# Side-chain replacements in a minibinder against RepA

Target, replication protein RepA from Corynebacterium (possibly a single domain): MRELNKPRSMDIYIWLTVKQYWLAKNNREAYTFTWDMIAANFATSEITSTTQMRDFRRRTKEAIEEVSKVWPNSGIEANTDGVTVTRTAPSVHQKPPRPELD

Starting binder, 73 residues: SEKRRALFKEFFKEFSKALKAGDPEALLSALATYAKAVGQEDDVDFLADFFKEEPEEFQALWRKFFEFLAKAQ

Here is the predicted structure of the unmutated complex.
Amino acid sequence: MRELNKPRSMDIYIWLTVKQYWLAKNNREAYTFTWDMIAANFATSEITSTTQMRDFRRRTKEAIEEVSKVWPNSGIEANTDGVTVTRTAPSVHQKPPRPELD
Amino acid sequence: SEKRRALFKEFFKEFSKALKAGDPEALLSALATYAKAVGQEDDVDFLADFFKEEPEEFQALWRKFFEFLAKAQ
Repeated sequence: MRELNKPRSMDIYIWLTVKQYWLAKNNREAYTFTWDMIAANFATSEITSTTQMRDFRRRTKEAIEEVSKVWPNSGIEANTDGVTVTRTAPSVHQKPPRPELD
Repeated sequence: SEKRRALFKEFFKEFSKALKAGDPEALLSALATYAKAVGQEDDVDFLADFFKEEPEEFQALWRKFFEFLAKAQ
């Protein structure tokens, strides 16, 4: 279904917004959320096999790519270990002077 | 999956209304409702803090994503 990726992209966008704010508030540069942690947040059913996890990871990477079209340089990256979020500036469409407060 | 699609549709409707009304608290309310319904209650507090501290950035970020969602319907 065409709409399948949009709910997952929406979930990831909310999550990423929160994690970027969380990194800034806690003065953290980056955090890697394991695939098990990601599945706990975003999987619609329990993942019990290697095939299910591989399919989940693929679909999650696709949704991250869609988010990246809207929010370039958002600091989100999928990798073998999970999803890494690296702290970025608060604005995605503006390039304000960096508030070097943290 | 069907529950997530139903929650997404309700979010899209409420967020669209809030944008048309120019009501930033309603934008936050729509996001918070969705986040709470999908089990992200801790994220609700962070969303509210973000909105309070950076309301213009919050709105700009979510307006961009809403335009993306609107194309997908």

The site centered on a helical stretch of the target that presents Met10, Tyr13, Ile14, Thr17, Val18 and Tyr21, with Lys6, Pro7 and Val70 nearby. All four binder helices reached the target. Every structure and every effect on binding described here came from prediction, and none was measured. Each variant was built on the best design so far and compared with it.

## Glutamine 40 to arginine

Gln40, in the binder's third helix, only grazed the target's Asn41. With arginine there, predicted affinity rose, and the replacement was kept. Arg40 hydrogen-bonded to Asn41, including its backbone, and lay against the target's Phe42. Its greater reach and hydrogen-bond donors probably turned a marginal position into an anchor.

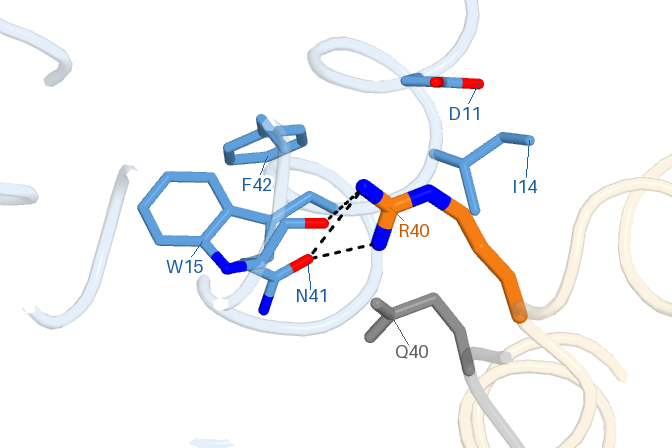
Glutamine 40 (old side chain, gray) to arginine (new, orange), with target residues Asp11, Asn41 and Phe42 in blue. Throughout, dashed lines are the polar contacts of just the one model drawn; the description keeps to bonds found in a majority of the models.

## Arginine 5 to leucine, glutamate 53 to methionine

Arg5, in the first helix, had no lasting contact. Glu53, in the third, rested against the target's Tyr21, hydrogen-bonded to it and formed a salt bridge with Lys25. The pair was far less likely to bind, by the model, and was dropped. No reliable complex emerged. Methionine cannot reproduce glutamate's polar bonds, a plausible cause, though Leu5 may have contributed.

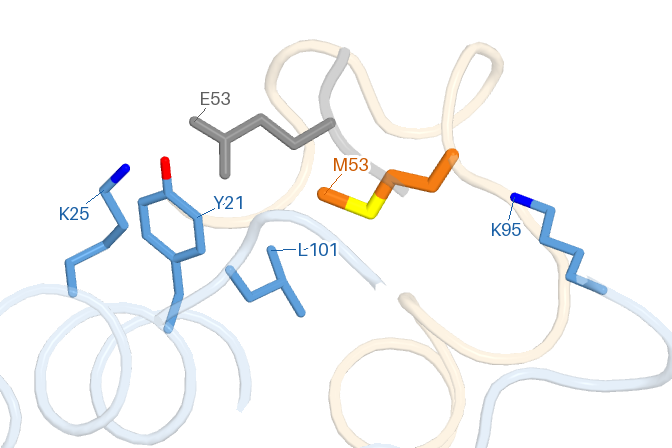
Glutamate 53 to methionine, overlaid on the earlier pose, near target Tyr21 and Lys25.

## Tyrosine 34 to phenylalanine, arginine 40 to methionine, phenylalanine 50 to methionine, phenylalanine 65 to leucine

On the target, Tyr34 covered Met10 and Ile14, Arg40 held Asn41 and Phe42, Phe50 met Thr17 and Tyr21, and Phe65 touched Ser9, Met10, Tyr13 and Val70. Predicted affinity fell sharply, and none of the replacements was kept. The model could not place this binder with confidence. Losing arginine's hydrogen bonds along with two aromatic rings may have weakened too much at once.

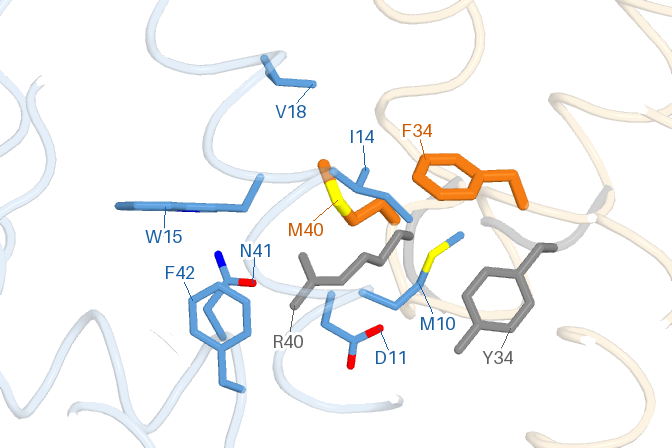
Arginine 40 to methionine and tyrosine 34 to phenylalanine, overlaid on the earlier pose, near target Met10, Ile14, Asn41 and Phe42.

## Leucine 31 to isoleucine, leucine 61 to isoleucine

Leu31, in the second helix, lay against the target's Ile14. Leu61, in the fourth, met the target's Tyr13 and Trp71 and made a backbone hydrogen bond with Tyr13. Predicted affinity was higher, and both replacements were carried forward. Ile61 preserved those interactions, while Ile31 only brushed Ile14. The binder's Phe58 gained the target's Thr17, and its Phe46 lost Trp22. Subtle repacking may have helped, but the contacts offer no clear explanation.

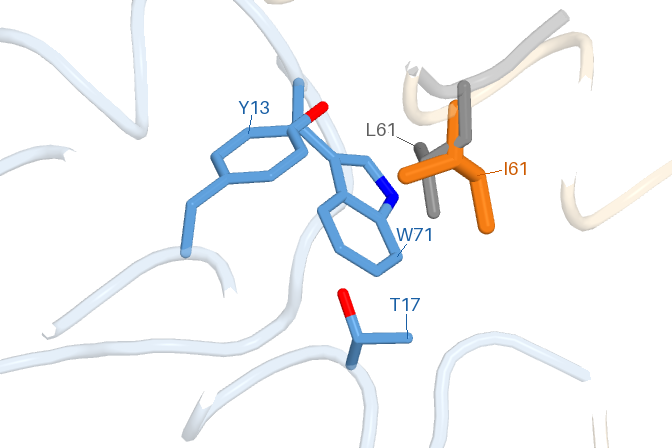
Leucine 61 to isoleucine, with target Tyr13, Thr17 and Trp71.

## Lysine 64 to glutamate, glutamine 73 to leucine

Lys64, in the fourth helix, skimmed the target's Val70, and the terminal Gln73 skimmed its Arg2. This variant was much less likely to bind, by the model, and was discarded. Neither new residue held a contact, and the binder's Phe65 lost the target's Ser9. Such small losses hardly explain so large a drop.

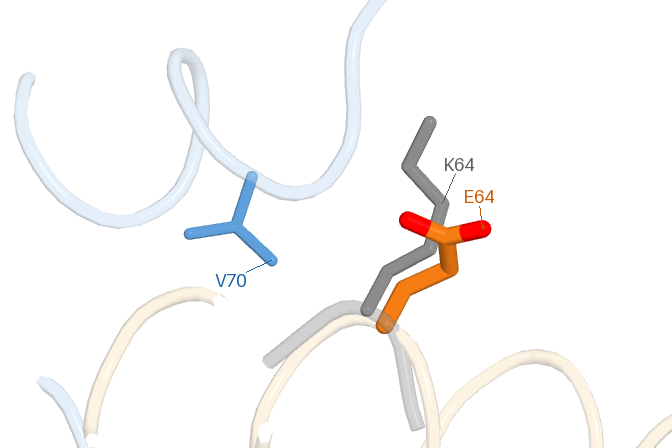
Lysine 64 to glutamate, with target Val70.

## Arginine 4 to alanine, arginine 5 to glutamine, lysine 64 to proline, alanine 72 to asparagine

Arg4 formed a salt bridge with the target's Asp11, and Arg5 had no regular partner. Lys64 and Ala72 lightly touched the target's Val70 and Lys6, respectively. Predicted affinity rose, and all four replacements were retained. Ala4 settled against the target's Pro7, which Gln5 also grazed, while Pro64 and Asn72 kept their predecessors' light contacts. The salt bridge was evidently dispensable here. A closer fit at Pro7 may have helped, but no single replacement can be credited.

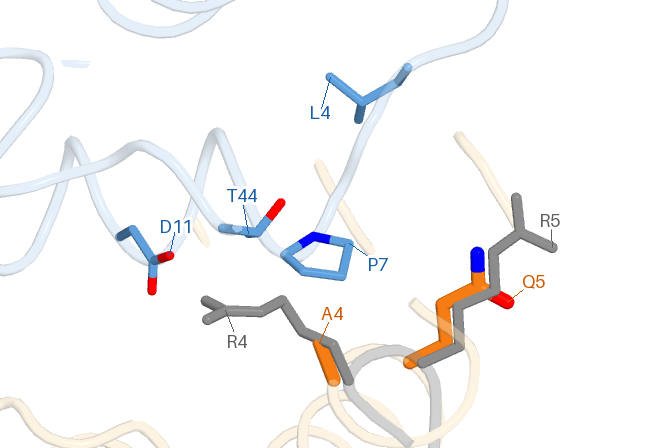
Arginine 4 to alanine and arginine 5 to glutamine, with target Pro7 and Asp11.

## Tyrosine 34 to aspartate, alanine 35 to valine, glutamate 53 to asparagine, phenylalanine 68 to methionine

On the target, Tyr34 covered Met10 and Ile14, Ala35 brushed Ile14, Glu53 engaged Tyr21 and Lys25, and Phe68 rested against Val70. Predicted affinity was far lower, so the set was rejected. The binder shifted, and Asp34 and Val35 lost touch with the target. Asn53 still hydrogen-bonded to Tyr21, and Met68 reached the target's Leu4 as well as Val70. Exchanging a ring for a short, charged group beside a hydrophobic patch makes Asp34 a likely contributor.

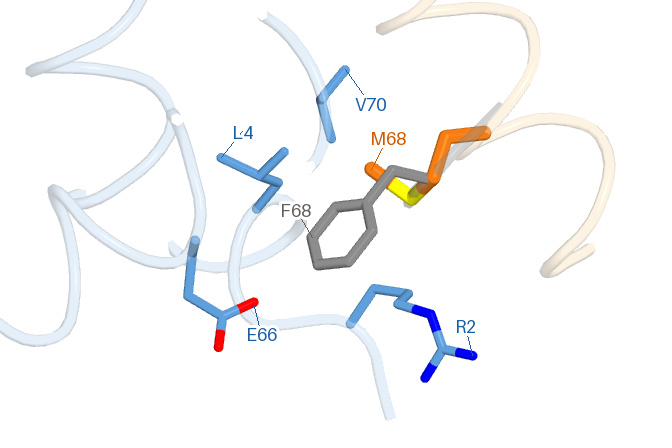
Phenylalanine 68 to methionine, with target Leu4, Glu66 and Val70.

## Isoleucine 31 to asparagine, glutamate 54 to histidine

Ile31 now sat against the target's Ile14, while Glu54, in a loop, had no consistent partner. Predicted affinity fell steeply, and neither replacement was kept. Asn31 and His54 made only glancing contact with the target's Ile14 and Tyr21, respectively. The binder moved, its Ala4 leaving the target's Pro7 and its Tyr34 leaving Met10. A polar amide at position 31 may have disturbed the hydrophobic packing around Ile14.

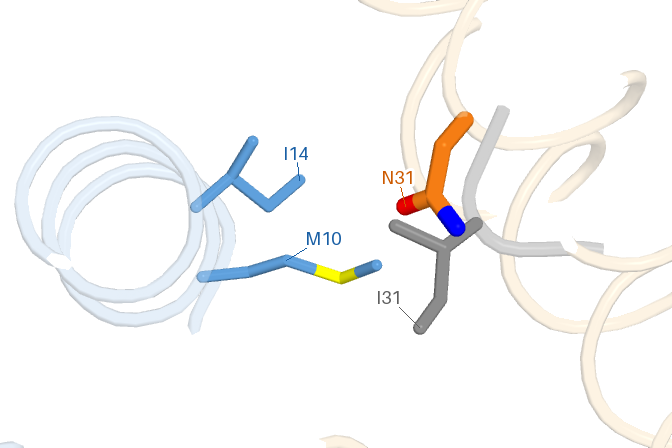
Isoleucine 31 to asparagine, with target Met10 and Ile14.

## Phenylalanine 68 to tryptophan

Phe68, late in the fourth helix, leaned on the target's Val70. Tryptophan left predicted affinity about the same and was not adopted. The larger ring added the target's Leu4 and Glu66, suggesting that this edge had room for bulk but little reward for it.

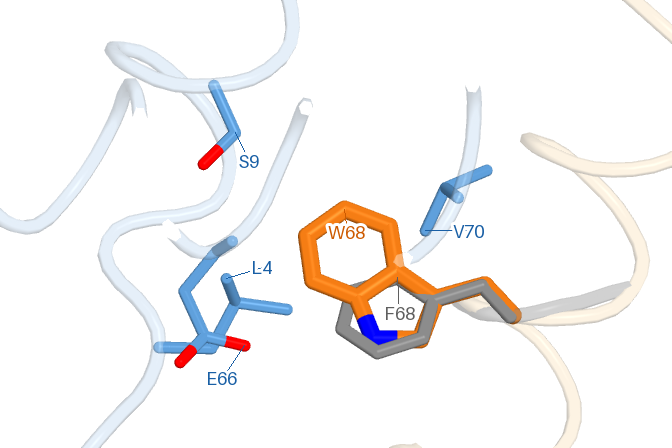
Phenylalanine 68 to tryptophan, with target Leu4, Glu66 and Val70.

## Phenylalanine 8 to tyrosine, alanine 60 to glutamate

Phe8, in the first helix, fitted against the target's Lys6, Pro7 and Met10. Ala60 had no stable contact. The pair lowered predicted affinity and was set aside. Tyr8 retained only Lys6, and Glu60 found no partner. The added hydroxyl may have kept the ring from seating against Pro7 and Met10.

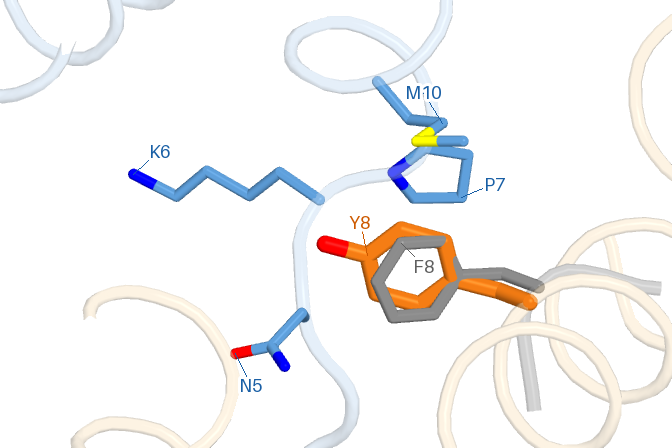
Phenylalanine 8 to tyrosine, with target Lys6, Pro7 and Met10.

## Glutamate 53 to aspartate

Glu53 still lay against the target's Tyr21, hydrogen-bonded to it and paired with Lys25. Aspartate made the binder far less likely to bind, by the model, and was rejected. No dependable binding arrangement was found. Since the charge was unchanged, the likely issue was reach: aspartate is one methylene shorter and offers less surface to the tyrosine ring.

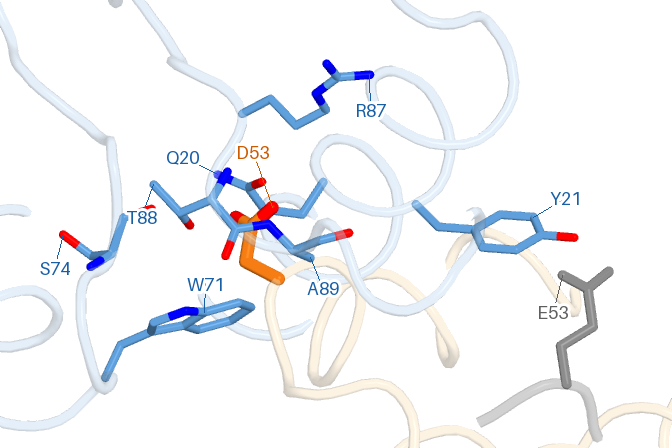
Glutamate 53 to aspartate, overlaid on the earlier pose, with target Gln20 and Tyr21 among the residues drawn.

## Alanine 4 to methionine, leucine 47 to isoleucine

Ala4 touched the target's Pro7, and Leu47, in the third helix, spanned its Ile14, Thr17 and Val18. Predicted affinity was lower, and both original residues stayed. Met4 merely grazed the target's Pro7 and Asp11, while Ile47 kept only Val18. Branching nearer the backbone may have cost position 47 its reach, although both positions lost contact.

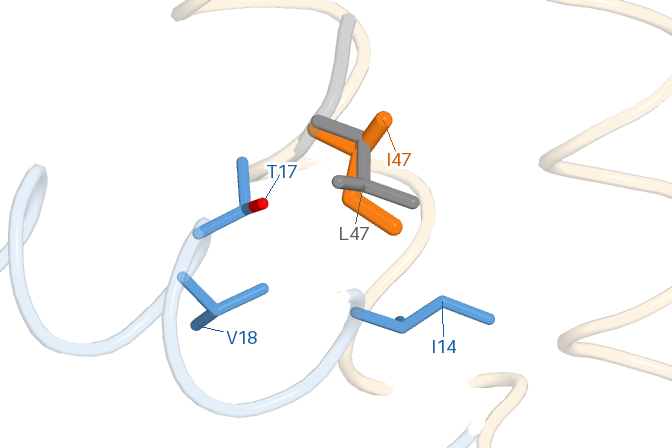
Leucine 47 to isoleucine, with target Ile14, Thr17 and Val18.

## Glutamate 57 to lysine

Glu57, early in the fourth helix, brushed Ser91 and Val92 in a target loop. Predicted affinity was essentially unchanged, and glutamate remained. Lys57 brushed Thr88, Ala89 and Pro90 of the same loop instead. With contact so loose, the sign of the charge apparently mattered little.

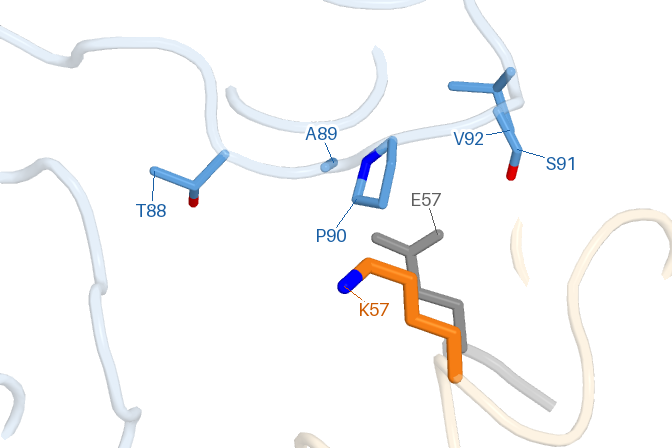
Glutamate 57 to lysine, with the target loop from Thr88 to Val92.

## Phenylalanine 8 to tryptophan, phenylalanine 68 to tyrosine

Phe8 met the target's Lys6, Pro7 and Met10, and Phe68 met its Val70. Predicted affinity fell, and the pair was dropped. Tyr68 held on to Val70, but Trp8 kept only Lys6, just as Tyr8 had. The repeated loss suggests that side chains larger than phenylalanine fit poorly at position 8, though neither was tested alone.

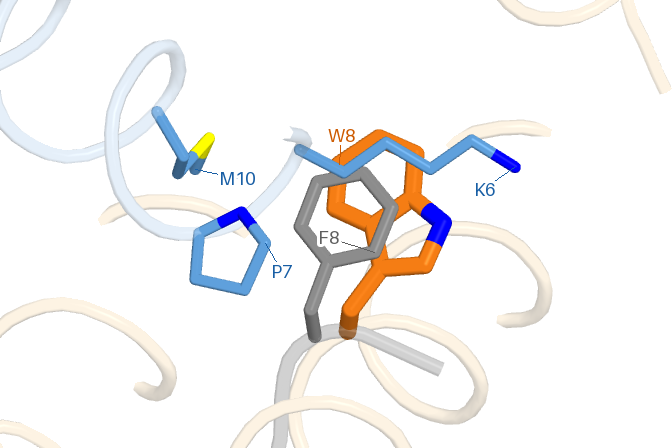
Phenylalanine 8 to tryptophan, with target Lys6, Pro7 and Met10.

## Isoleucine 31 to arginine, phenylalanine 50 to valine, tryptophan 62 to valine, proline 64 to methionine

On the target, Ile31 touched Ile14, Phe50 covered Thr17 and Tyr21, and Pro64 grazed Val70. Trp62 lay across the target's Met10, Tyr13 and Ile14 and hydrogen-bonded to Thr17. By the model, this variant was far less likely to bind, and it was discarded. Its placement on the target was uncertain. Shrinking two central rings while putting a charge beside Ile14 probably undermined the hydrophobic interface.

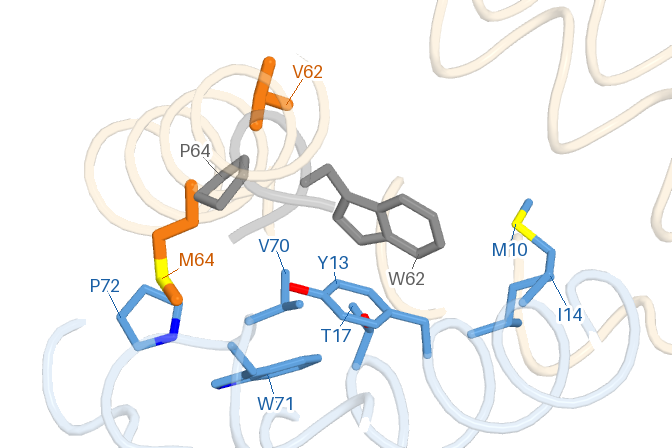
Proline 64 to methionine and tryptophan 62 to valine, overlaid on the earlier pose, near target Met10, Tyr13, Ile14, Thr17 and Val70.

## Phenylalanine 8 to methionine, phenylalanine 46 to methionine

Phe8 contacted the target's Lys6, Pro7 and Met10, while Phe46, in the third helix, contacted its Val18 and Tyr21. Predicted affinity rose, and both replacements were adopted. The methionines preserved those contacts, and Met46 also reached the target's Trp22. The binder's Pro64 gained the target's Pro72, while its Glu53 lost the salt bridge to Lys25. Flexible hydrophobic chains may follow these surfaces better than rigid rings, though either replacement could account for the gain.

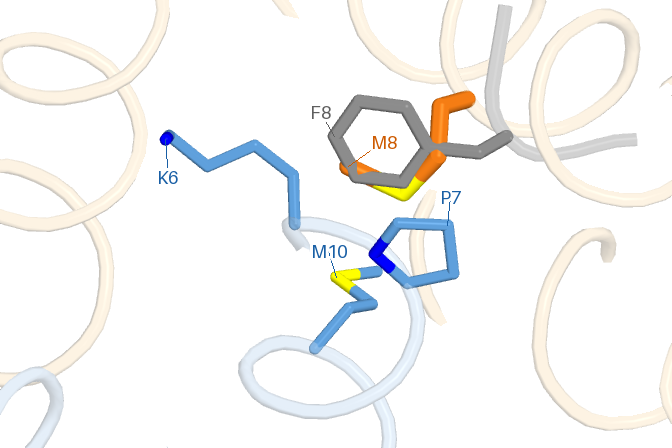
Phenylalanine 8 to methionine, with target Lys6, Pro7 and Met10.

## Lysine 20 to serine, glutamate 56 to lysine

Lys20, in the binder's first helix, had no persistent contact, and Glu56, in the fourth, just reached the target's His93. Predicted affinity stayed about level, and the pair was not retained. Neither new residue engaged the target, consistent with both positions lying outside the main interface.

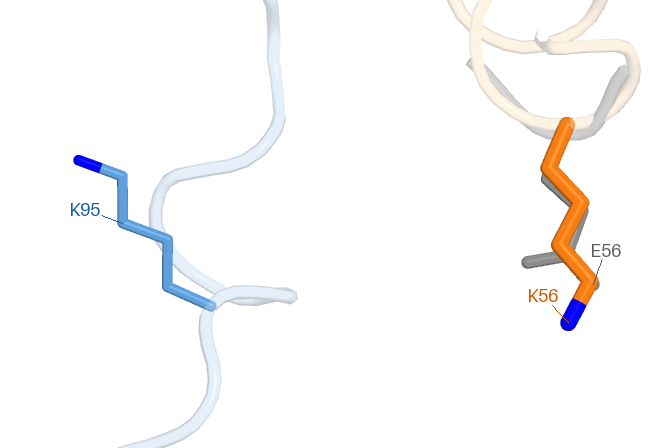
Glutamate 56 to lysine, with target Lys95.

## Glutamate 57 to lysine, phenylalanine 68 to valine

By now Glu57 lay against the target's Ala89, Pro90 and His93, and Phe68 against its Lys6, Glu66 and Val70. Predicted affinity was much lower, and the pair was rejected. Lys57 only grazed Pro90, Val68 kept only Val70, and the binder's Phe65 lost Val70. Lysine 57 had been neutral alone, which points toward the small valine, but Glu57 had more contact to lose in this design.

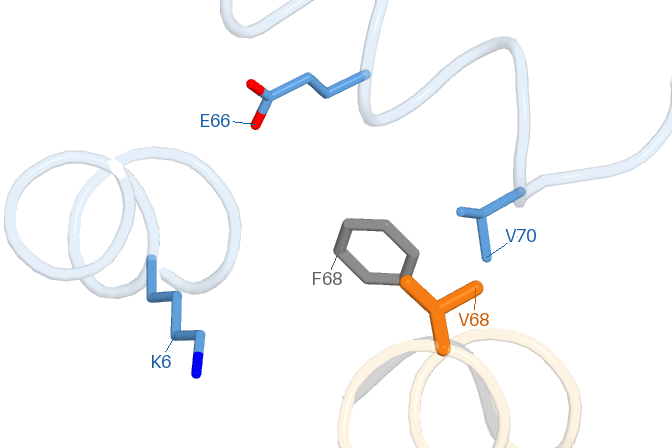
Phenylalanine 68 to valine, with target Lys6, Glu66 and Val70.

## The resulting design

The best design overall was the variant that introduced Met8 and Met46. It also carried Ala4, Gln5, Ile31, Arg40, Ile61, Pro64 and Asn72. Its predicted affinity was far higher than the starting binder's, and its interface was modelled with confidence.

Final sequence: SEKAQALMKEFFKEFSKALKAGDPEALLSAIATYAKAVGREDDVDMLADFFKEEPEEFQAIWRPFFEFLAKNQ

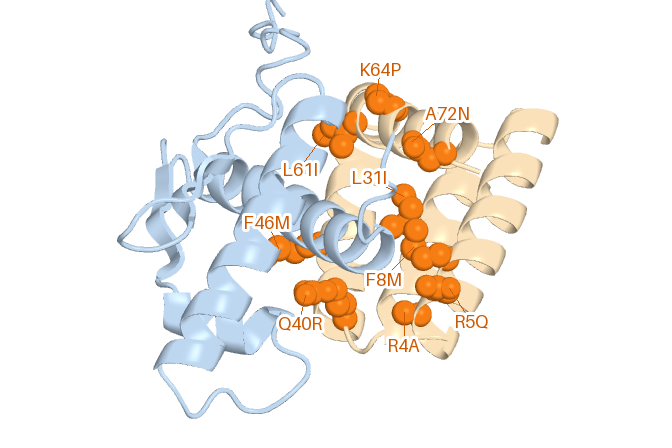
The final complex, with the target pale blue, the binder pale orange and side chains that differ from the start as orange spheres.

## What the predictions favor against RepA

The predictions favored broad hydrophobic coverage of the target's helix from Met10 to Trp22. Binder residues Tyr34, Leu47, Phe50, Ile61, Trp62 and Phe65 supplied much of it, with Ile31 best left nonpolar. Methionine suited position 8, against the target's Pro7 and Met10, and position 46, against its Val18, Tyr21 and Trp22. Position 68 accepted phenylalanine or tryptophan beside the target's Val70.

The clearest polar preferences came from single replacements. Binder position 40 favored arginine, which finally bonded to the backbone of the target's Asn41 and formed a salt bridge with Asp11. Position 53 favored glutamate, apparently for its reach to the target's Tyr21, since the Lys25 salt bridge proved dispensable.

The predictions argued most directly against aspartate at binder position 53. With less certainty, because the replacements came in groups, they also disfavored larger rings at 8, polar or charged side chains at 31, aspartate at 34, isoleucine at 47, glutamate at 64, and smaller side chains in place of the rings at 50, 62, 65 and 68.